Interviewer: The target is a Sel1 repeat protein, with this sequence: MYLKASQKGSVFAIYNLGNLYYYQKKFDKAEQMFLEASQKGEIEAMYNLGTLYYEQNKFGKAKEMFLKAIQKGHVKAMYNLGILYYNQNDRINAKKYVKQASDLGYEEAQEVYKKMLQAGY

The starting minibinder is: QSSSESSSEIEAELREQIREFRAIIEELKASIEEDKDNPDSLIRVSMEKNLVETFKAIIRELKRQLEAL

Designer: Nothing here is measured: every structure and every effect on binding is a model's prediction.

Interviewer: How does mutating the binder's isoleucine 24 to leucine change predicted binding?

Designer: It erodes it. Both side chains rest against target Tyr23 from the binder's first helix, and binder Ile58 even gains contact with target Leu20. The contacts don't explain the decline, though isoleucine's shape may fit the ring better.

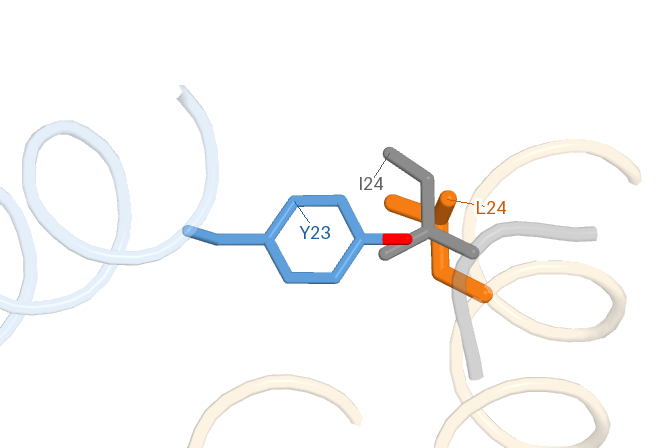
Isoleucine 24 to leucine beside target Tyr23, with the old side chain gray, the new one orange and the target's residues blue. The close-ups each come from a single predicted structure, whose polar contacts are dashed; the description keeps to bonds found in a majority of the models.

Interviewer: Does glutamine 17 to leucine make a better or a worse binder?

Designer: A worse one, by prediction. Gln17, in the first helix, lies against target Tyr2, whereas leucine only grazes it and Met1. In the second helix, binder Thr54 loses its hydrogen bond to target Asn19, and binder Phe55 leaves target Leu20, suggesting the disturbance spreads.

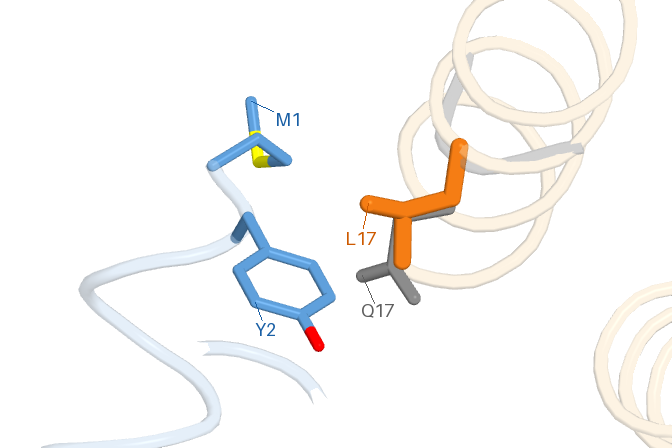
Glutamine 17 to leucine near target Met1 and Tyr2, with the old binder overlaid on the new pose.

Interviewer: Is binding preserved in the asparagine 50 to histidine mutant?

Designer: Preserved and improved, in the prediction. Asn50, in the second helix, hydrogen-bonds to target Asn48. Histidine instead bonds to target Tyr15 and leans on target Tyr47. A ring that offers both polar atoms and a flat face probably suits these tyrosines, outweighing a few contacts lost elsewhere. This becomes the working design.

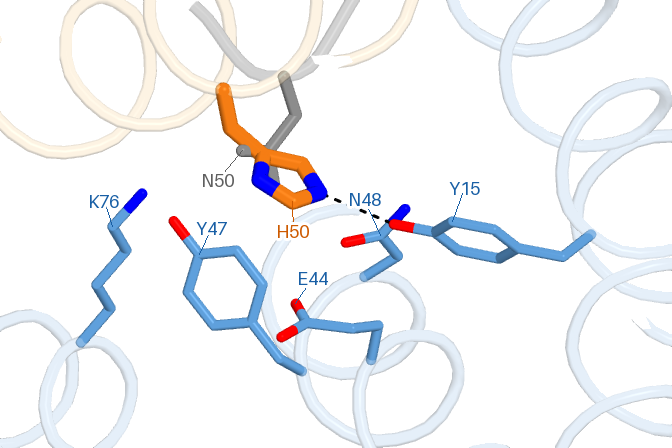
Asparagine 50 to histidine among target Tyr15, Glu44, Tyr47 and Asn48.

Interviewer: What happens with glutamine 17 to valine, phenylalanine 21 to glutamine and histidine 50 to threonine?

Designer: Predicted binding falls sharply. Thr50 still meets target Tyr47 but lacks the bond to Tyr15. In the first helix, Val17 gives up target Met1, and Gln21 loses phenylalanine's light touch on target Leu20. Any of these losses could contribute.

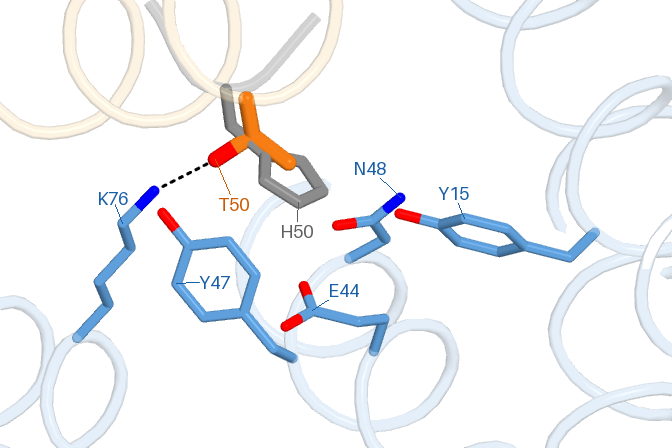
Histidine 50 to threonine near target Tyr15, Tyr47 and Asn48.

Interviewer: Is the binder better or worse with phenylalanine 21 to leucine, leucine 42 to phenylalanine and isoleucine 43 to glutamine?

Designer: Much worse, the model predicts. Leu21 loses touch with the target, yet the second helix gains contacts. Phe42 adds target Tyr79 and Asn80 to Ile83, while Gln43 trades target Ile83 for Phe66 and hydrogen bonds to Asn80. Perhaps those bonds don't repay the cost of taking an amide out of water, but the mutations can't be separated.

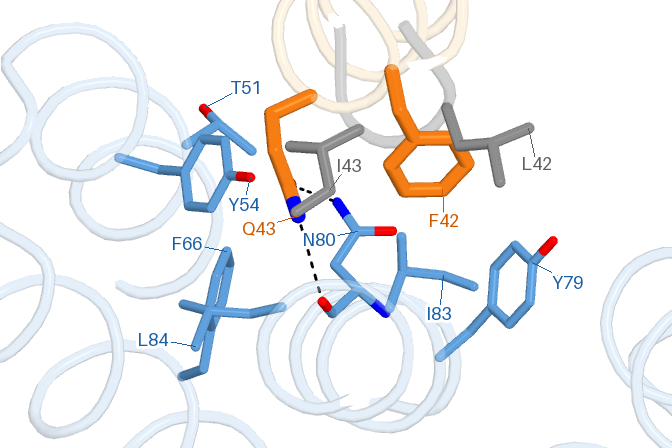
Isoleucine 43 to glutamine and leucine 42 to phenylalanine near target Tyr54, Tyr79, Asn80 and Ile83.

Interviewer: Does binding survive isoleucine 24 to leucine, leucine 51 to alanine and phenylalanine 55 to methionine?

Designer: No, it's greatly reduced in the prediction, and the binder can't be placed reliably. The original residues cover target Tyr23 from position 24, Asn19 and Tyr22 from 51, and Asn19 and Leu20 from 55. Shrinking or reshaping them together plausibly undoes a continuous hydrophobic surface.

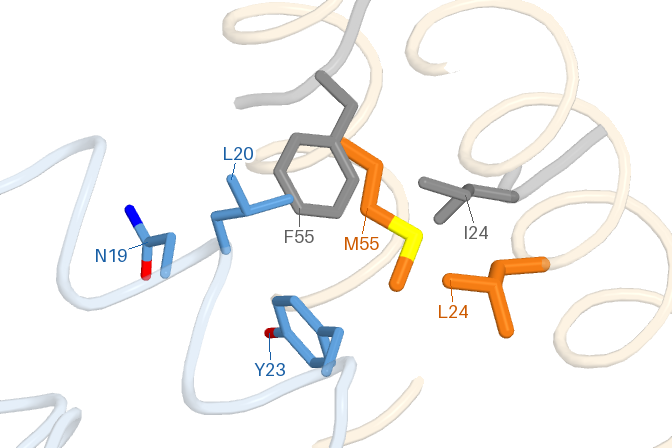
Phenylalanine 55 to methionine and isoleucine 24 to leucine near target Asn19, Leu20 and Tyr23.

Interviewer: What is the effect of isoleucine 43 to tyrosine, histidine 50 to phenylalanine and isoleucine 58 to glutamate?

Designer: Predicted binding erodes badly, leaving no trustworthy arrangement to inspect. Tyrosine may crowd the spot Ile43 fills among target Tyr54, Asn80 and Ile83. Phenylalanine can't make histidine's hydrogen bond, and glutamate puts a charge where Ile58, in the second helix, lies against target Asn16.

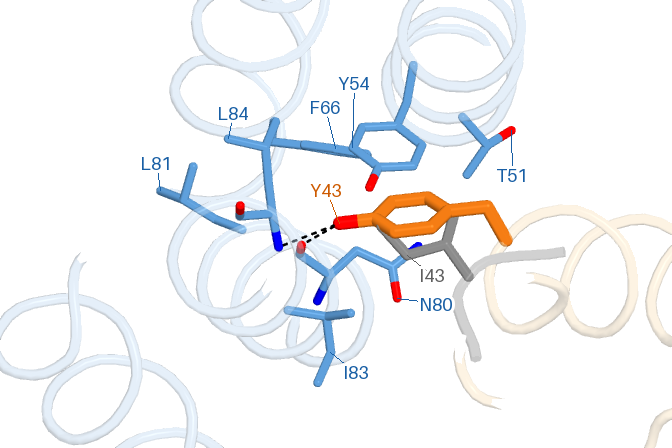
Isoleucine 43 to tyrosine among target Tyr54, Asn80, Ile83 and Leu84.

Interviewer: Do glutamate 13 to leucine, isoleucine 24 to tyrosine and phenylalanine 55 to leucine help or hurt?

Designer: They're predicted to hurt a great deal. Tyr24 reaches target Tyr22 as well as Tyr23, but Leu55 loses target Asn19 and Leu20, and Leu13 loses glutamate's faint contact with target Met1. The binder shifts, possibly to accommodate the new ring, and its His50 no longer bonds to target Tyr15.

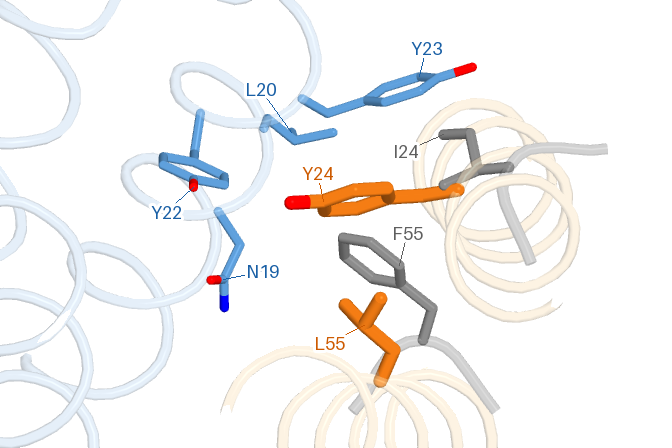
Isoleucine 24 to tyrosine and phenylalanine 55 to leucine near target Asn19, Leu20, Tyr22 and Tyr23.

Interviewer: Is binding maintained with glutamate 16 to proline, isoleucine 43 to glutamine and threonine 54 to valine?

Designer: No, the model has it far lower, and the contacts don't show why. Gln43 keeps isoleucine's neighbors, and Val54 sits more firmly against target Asn19 than threonine does. Position 16 makes no lasting contact either way, but proline lacks a backbone amide hydrogen and may disrupt the first helix.

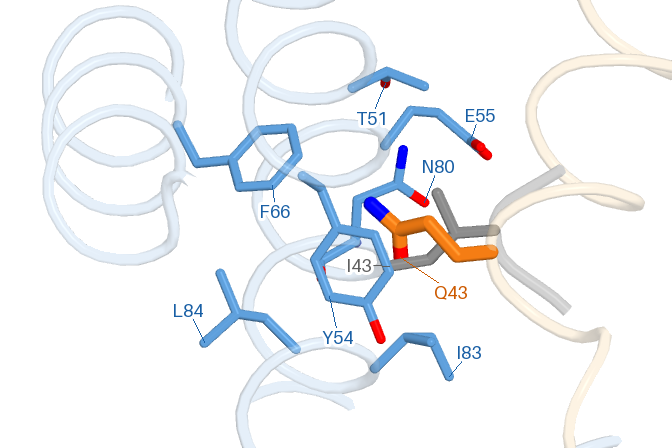
Isoleucine 43 to glutamine near target Tyr54, Asn80 and Ile83.

Interviewer: How does threonine 54 to serine affect binding?

Designer: It leaves predicted binding about as is. Threonine only skims target Tyr15, Asn16 and Asn19, while serine hydrogen-bonds to both asparagines. Such bonds may simply replace ones to water. The working design keeps threonine.

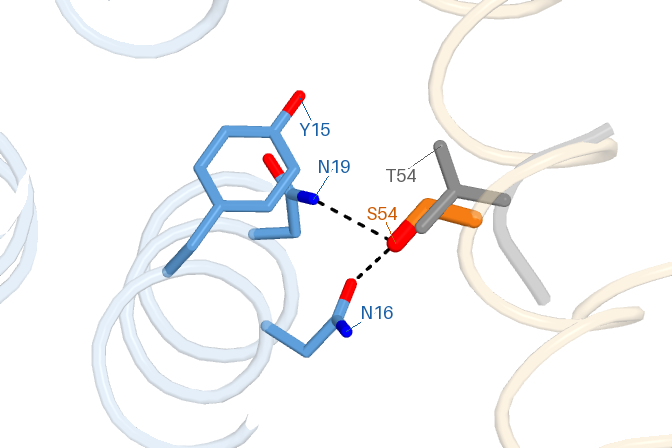
Threonine 54 to serine beside target Tyr15, Asn16 and Asn19.

Interviewer: Is it a better or a worse binder with proline 39 to tyrosine, lysine 49 to arginine and isoleucine 58 to tyrosine?

Designer: Worse, as modelled. In the loop between the helices, Pro39 hardly reaches the target, whereas tyrosine meets target Tyr86 and Val112. Arg49 retains lysine's salt bridge to target Glu108. Tyr58 loosens the contact with target Asn16, perhaps through bulk, but no single mutation can be blamed.

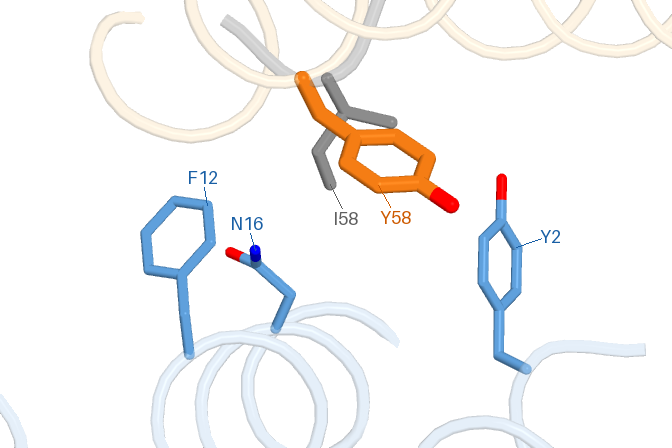
Isoleucine 58 to tyrosine near target Tyr2, Phe12 and Asn16.

Interviewer: Does binding hold with glutamate 16 to histidine, isoleucine 24 to valine and glutamate 27 to leucine?

Designer: No, the prediction is reduced. His16 stays off the target, and Val24 still contacts target Tyr23. Glu27, in the first helix, both lies against that tyrosine and hydrogen-bonds to it. Leucine can't form the bond and scarcely reaches the ring, a likely part of the cost.

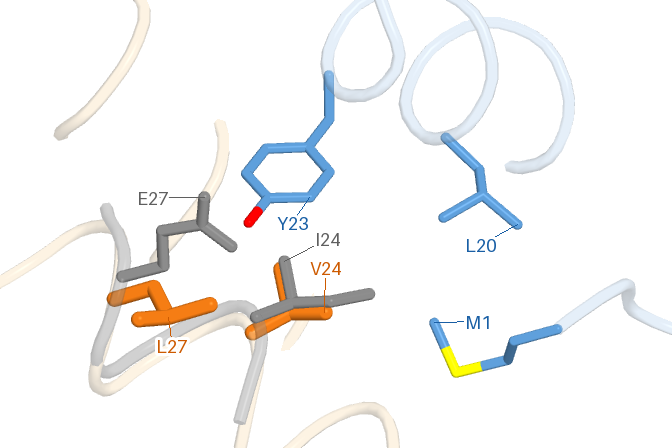
Isoleucine 24 to valine and glutamate 27 to leucine near target Leu20 and Tyr23.

Interviewer: What do glutamate 27 to methionine, phenylalanine 55 to lysine and isoleucine 58 to leucine do?

Designer: They weaken predicted binding severely, and the model can't settle on a placement. Methionine gives up the carboxylate that bonds to target Tyr23, lysine brings a charge to the spot beside target Leu20, and leucine reshapes the side chain by target Asn16. The first two seem likelier causes.

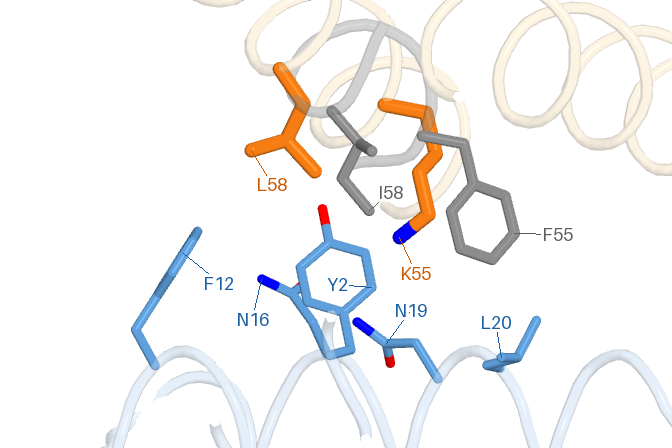
Phenylalanine 55 to lysine and isoleucine 58 to leucine near target Phe12, Asn16, Asn19 and Leu20.

Interviewer: Better or worse with glutamate 16 to lysine, isoleucine 24 to valine and leucine 28 to aspartate?

Designer: Far worse, by prediction. Lys16 makes no lasting contact, and Val24 remains against target Tyr23. Leu28 also covers that ring from the first helix, but aspartate largely lets go. A short, charged side chain is probably a poor partner for the aromatic surface.

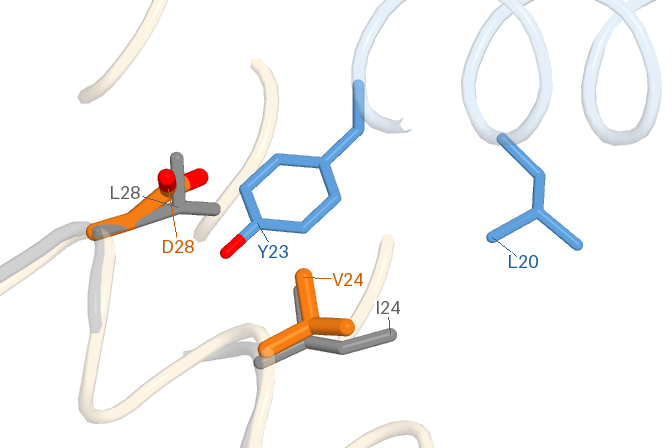
Isoleucine 24 to valine and leucine 28 to aspartate near target Leu20 and Tyr23.

Interviewer: Is binding preserved in the phenylalanine 55 to tyrosine mutant?

Designer: No, it drops steeply in the model. The added hydroxyl bonds to the backbone of target Asn19, but the ring loses its close fit against Asn19 and Leu20. Accommodating the hydroxyl may pull the ring away, and this mutation alone is enough to cause the drop.

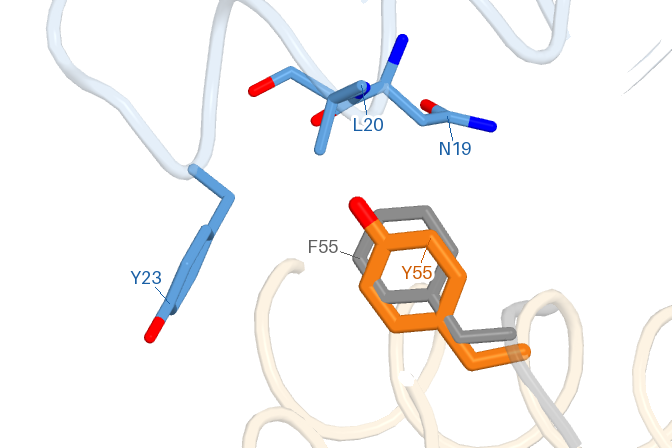
Phenylalanine 55 to tyrosine beside target Asn19, Leu20 and Tyr23.

Interviewer: How does binding respond to phenylalanine 21 to tyrosine, glutamate 27 to aspartate and glutamate 61 to isoleucine?

Designer: They boost predicted binding, and all are carried into the working design. Where Phe21 only brushes target Leu20, tyrosine settles against it and hydrogen-bonds to target Asn16. Asp27 keeps glutamate's hold on target Tyr23, and position 61, in the second helix, remains off the target. Binder His50 also gains a bond to target Glu44, and binder Ile58 reaches target Phe12. Tyr21 is a plausible contributor, but the credit belongs to the set.

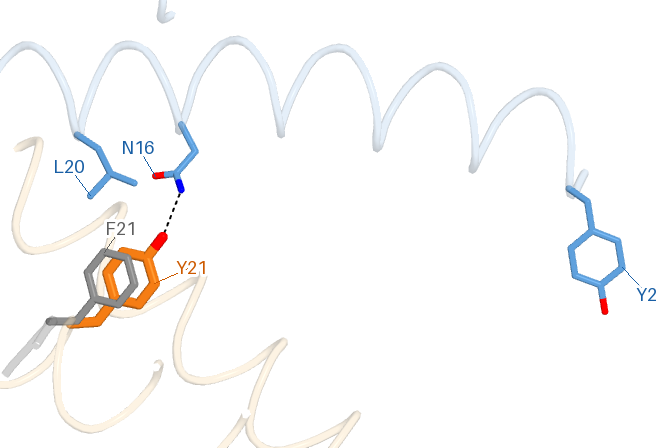
Phenylalanine 21 to tyrosine near target Tyr2, Asn16 and Leu20.

Interviewer: Do glutamate 20 to aspartate, serine 46 to alanine and isoleucine 58 to valine give a better or a worse binder?

Designer: A better one, the model predicts, so these join the working design. The contacts don't explain it. Asp20 gains just a glancing contact with target Met1, and Val58 keeps target Phe12 but leaves Asn16. Ala46 gives up serine's hydrogen bonds to target Tyr47 and Tyr106 and its close contact with Tyr79. Alanine's preference for helices might help by steadying the second helix.

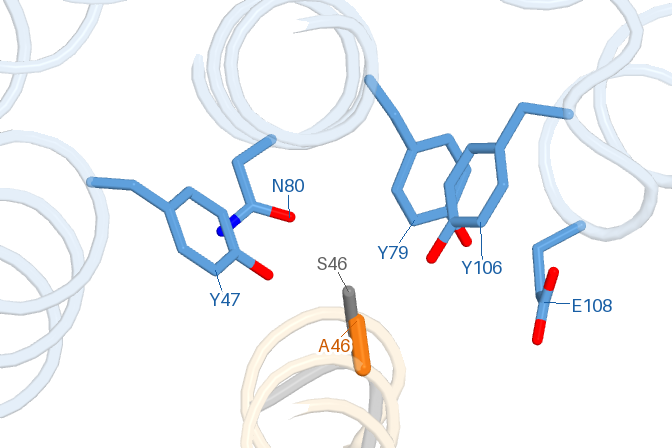
Serine 46 to alanine among target Tyr47, Tyr79, Asn80 and Tyr106.

Interviewer: Is binding retained with isoleucine 43 to valine?

Designer: Yes, essentially unchanged in the prediction. Valine meets target Tyr54, Asn80 and Ile83 just as isoleucine does, so a slightly smaller branched hydrophobe seems sufficient. The working design keeps isoleucine.

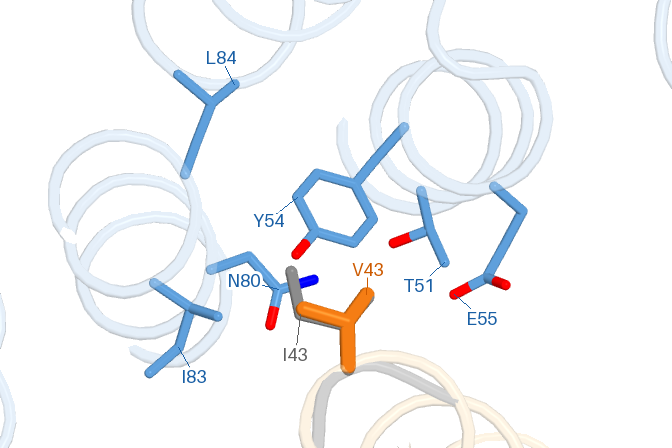
Isoleucine 43 to valine among target Tyr54, Asn80 and Ile83.

Interviewer: What follows from glutamine 17 to asparagine, arginine 44 to valine and phenylalanine 55 to glycine?

Designer: Predicted binding declines. Asn17 lies against target Tyr2 instead of grazing Leu3 and Lys4, and Val44 is as marginal as arginine beside target Glu55. Gly55 has no side chain to cover target Asn19 and Leu20, which may be the main cost. Binder His50 also loses its bond to target Glu44.

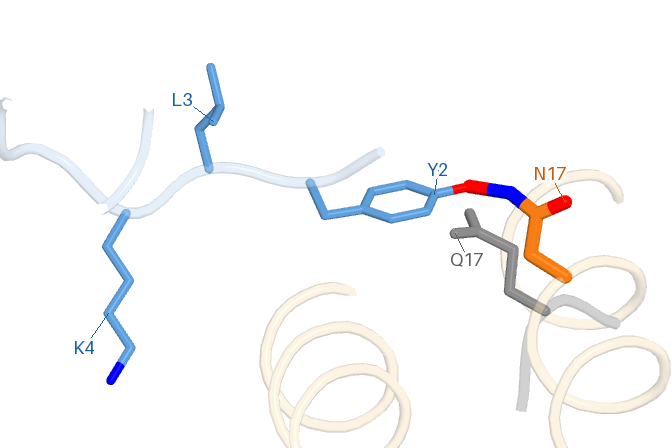
Glutamine 17 to asparagine near target Tyr2, Leu3 and Lys4.

Interviewer: Which design comes out best overall?

Designer: The working design, which carries Asp20, Tyr21, Asp27, Ala46, His50, Val58 and Ile61. It is predicted to bind far better than the start, with a confidently modelled interface. Its sequence is: QSSSESSSEIEAELREQIRDYRAIIEDLKASIEEDKDNPDSLIRVAMEKHLVETFKAVIRILKRQLEAL

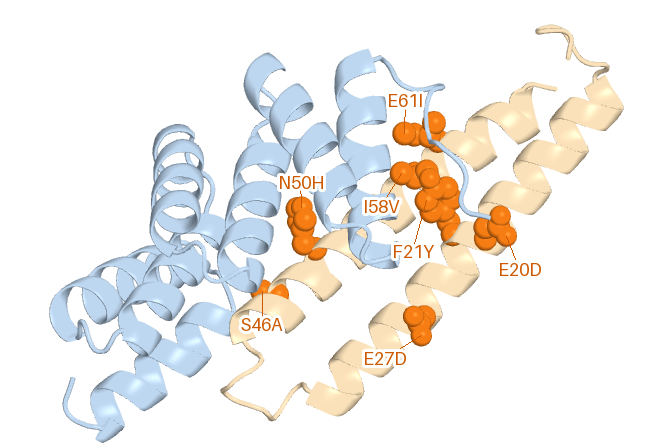
The whole final complex, with the target pale blue, the binder pale orange and side chains that differ from the start as orange spheres.

Interviewer: What does this target want from a binder?

Designer: The predictions favor hydrophobic packing supported by well-placed polar groups. On the first helix, that means Ile24 and Leu28 against target Tyr23, an acidic residue at 27 bonding to it, and Tyr21 spanning target Asn16 and Leu20.

On the second helix, they favor histidine at 50, bonding to target Tyr15, Glu44 and Asn48 while resting on Tyr47, and phenylalanine at 55 over target Asn19 and Leu20. Position 43 takes isoleucine or valine, and Val58 meets target Phe12. The best design also retains Leu42 against target Ile83, Met47 and Leu51 against target Tyr22, and Lys49 paired with target Glu108, though none is varied alone.

The predictions argue against leucine at 17 or 24 and against replacing Phe55, even with tyrosine. Less certainly, since those mutations come in groups, they disfavor charges at hydrophobic contacts, glutamine or tyrosine at 43, and proline within a helix. An extra hydrogen bond is no guarantee of better predicted binding, especially when it costs packing.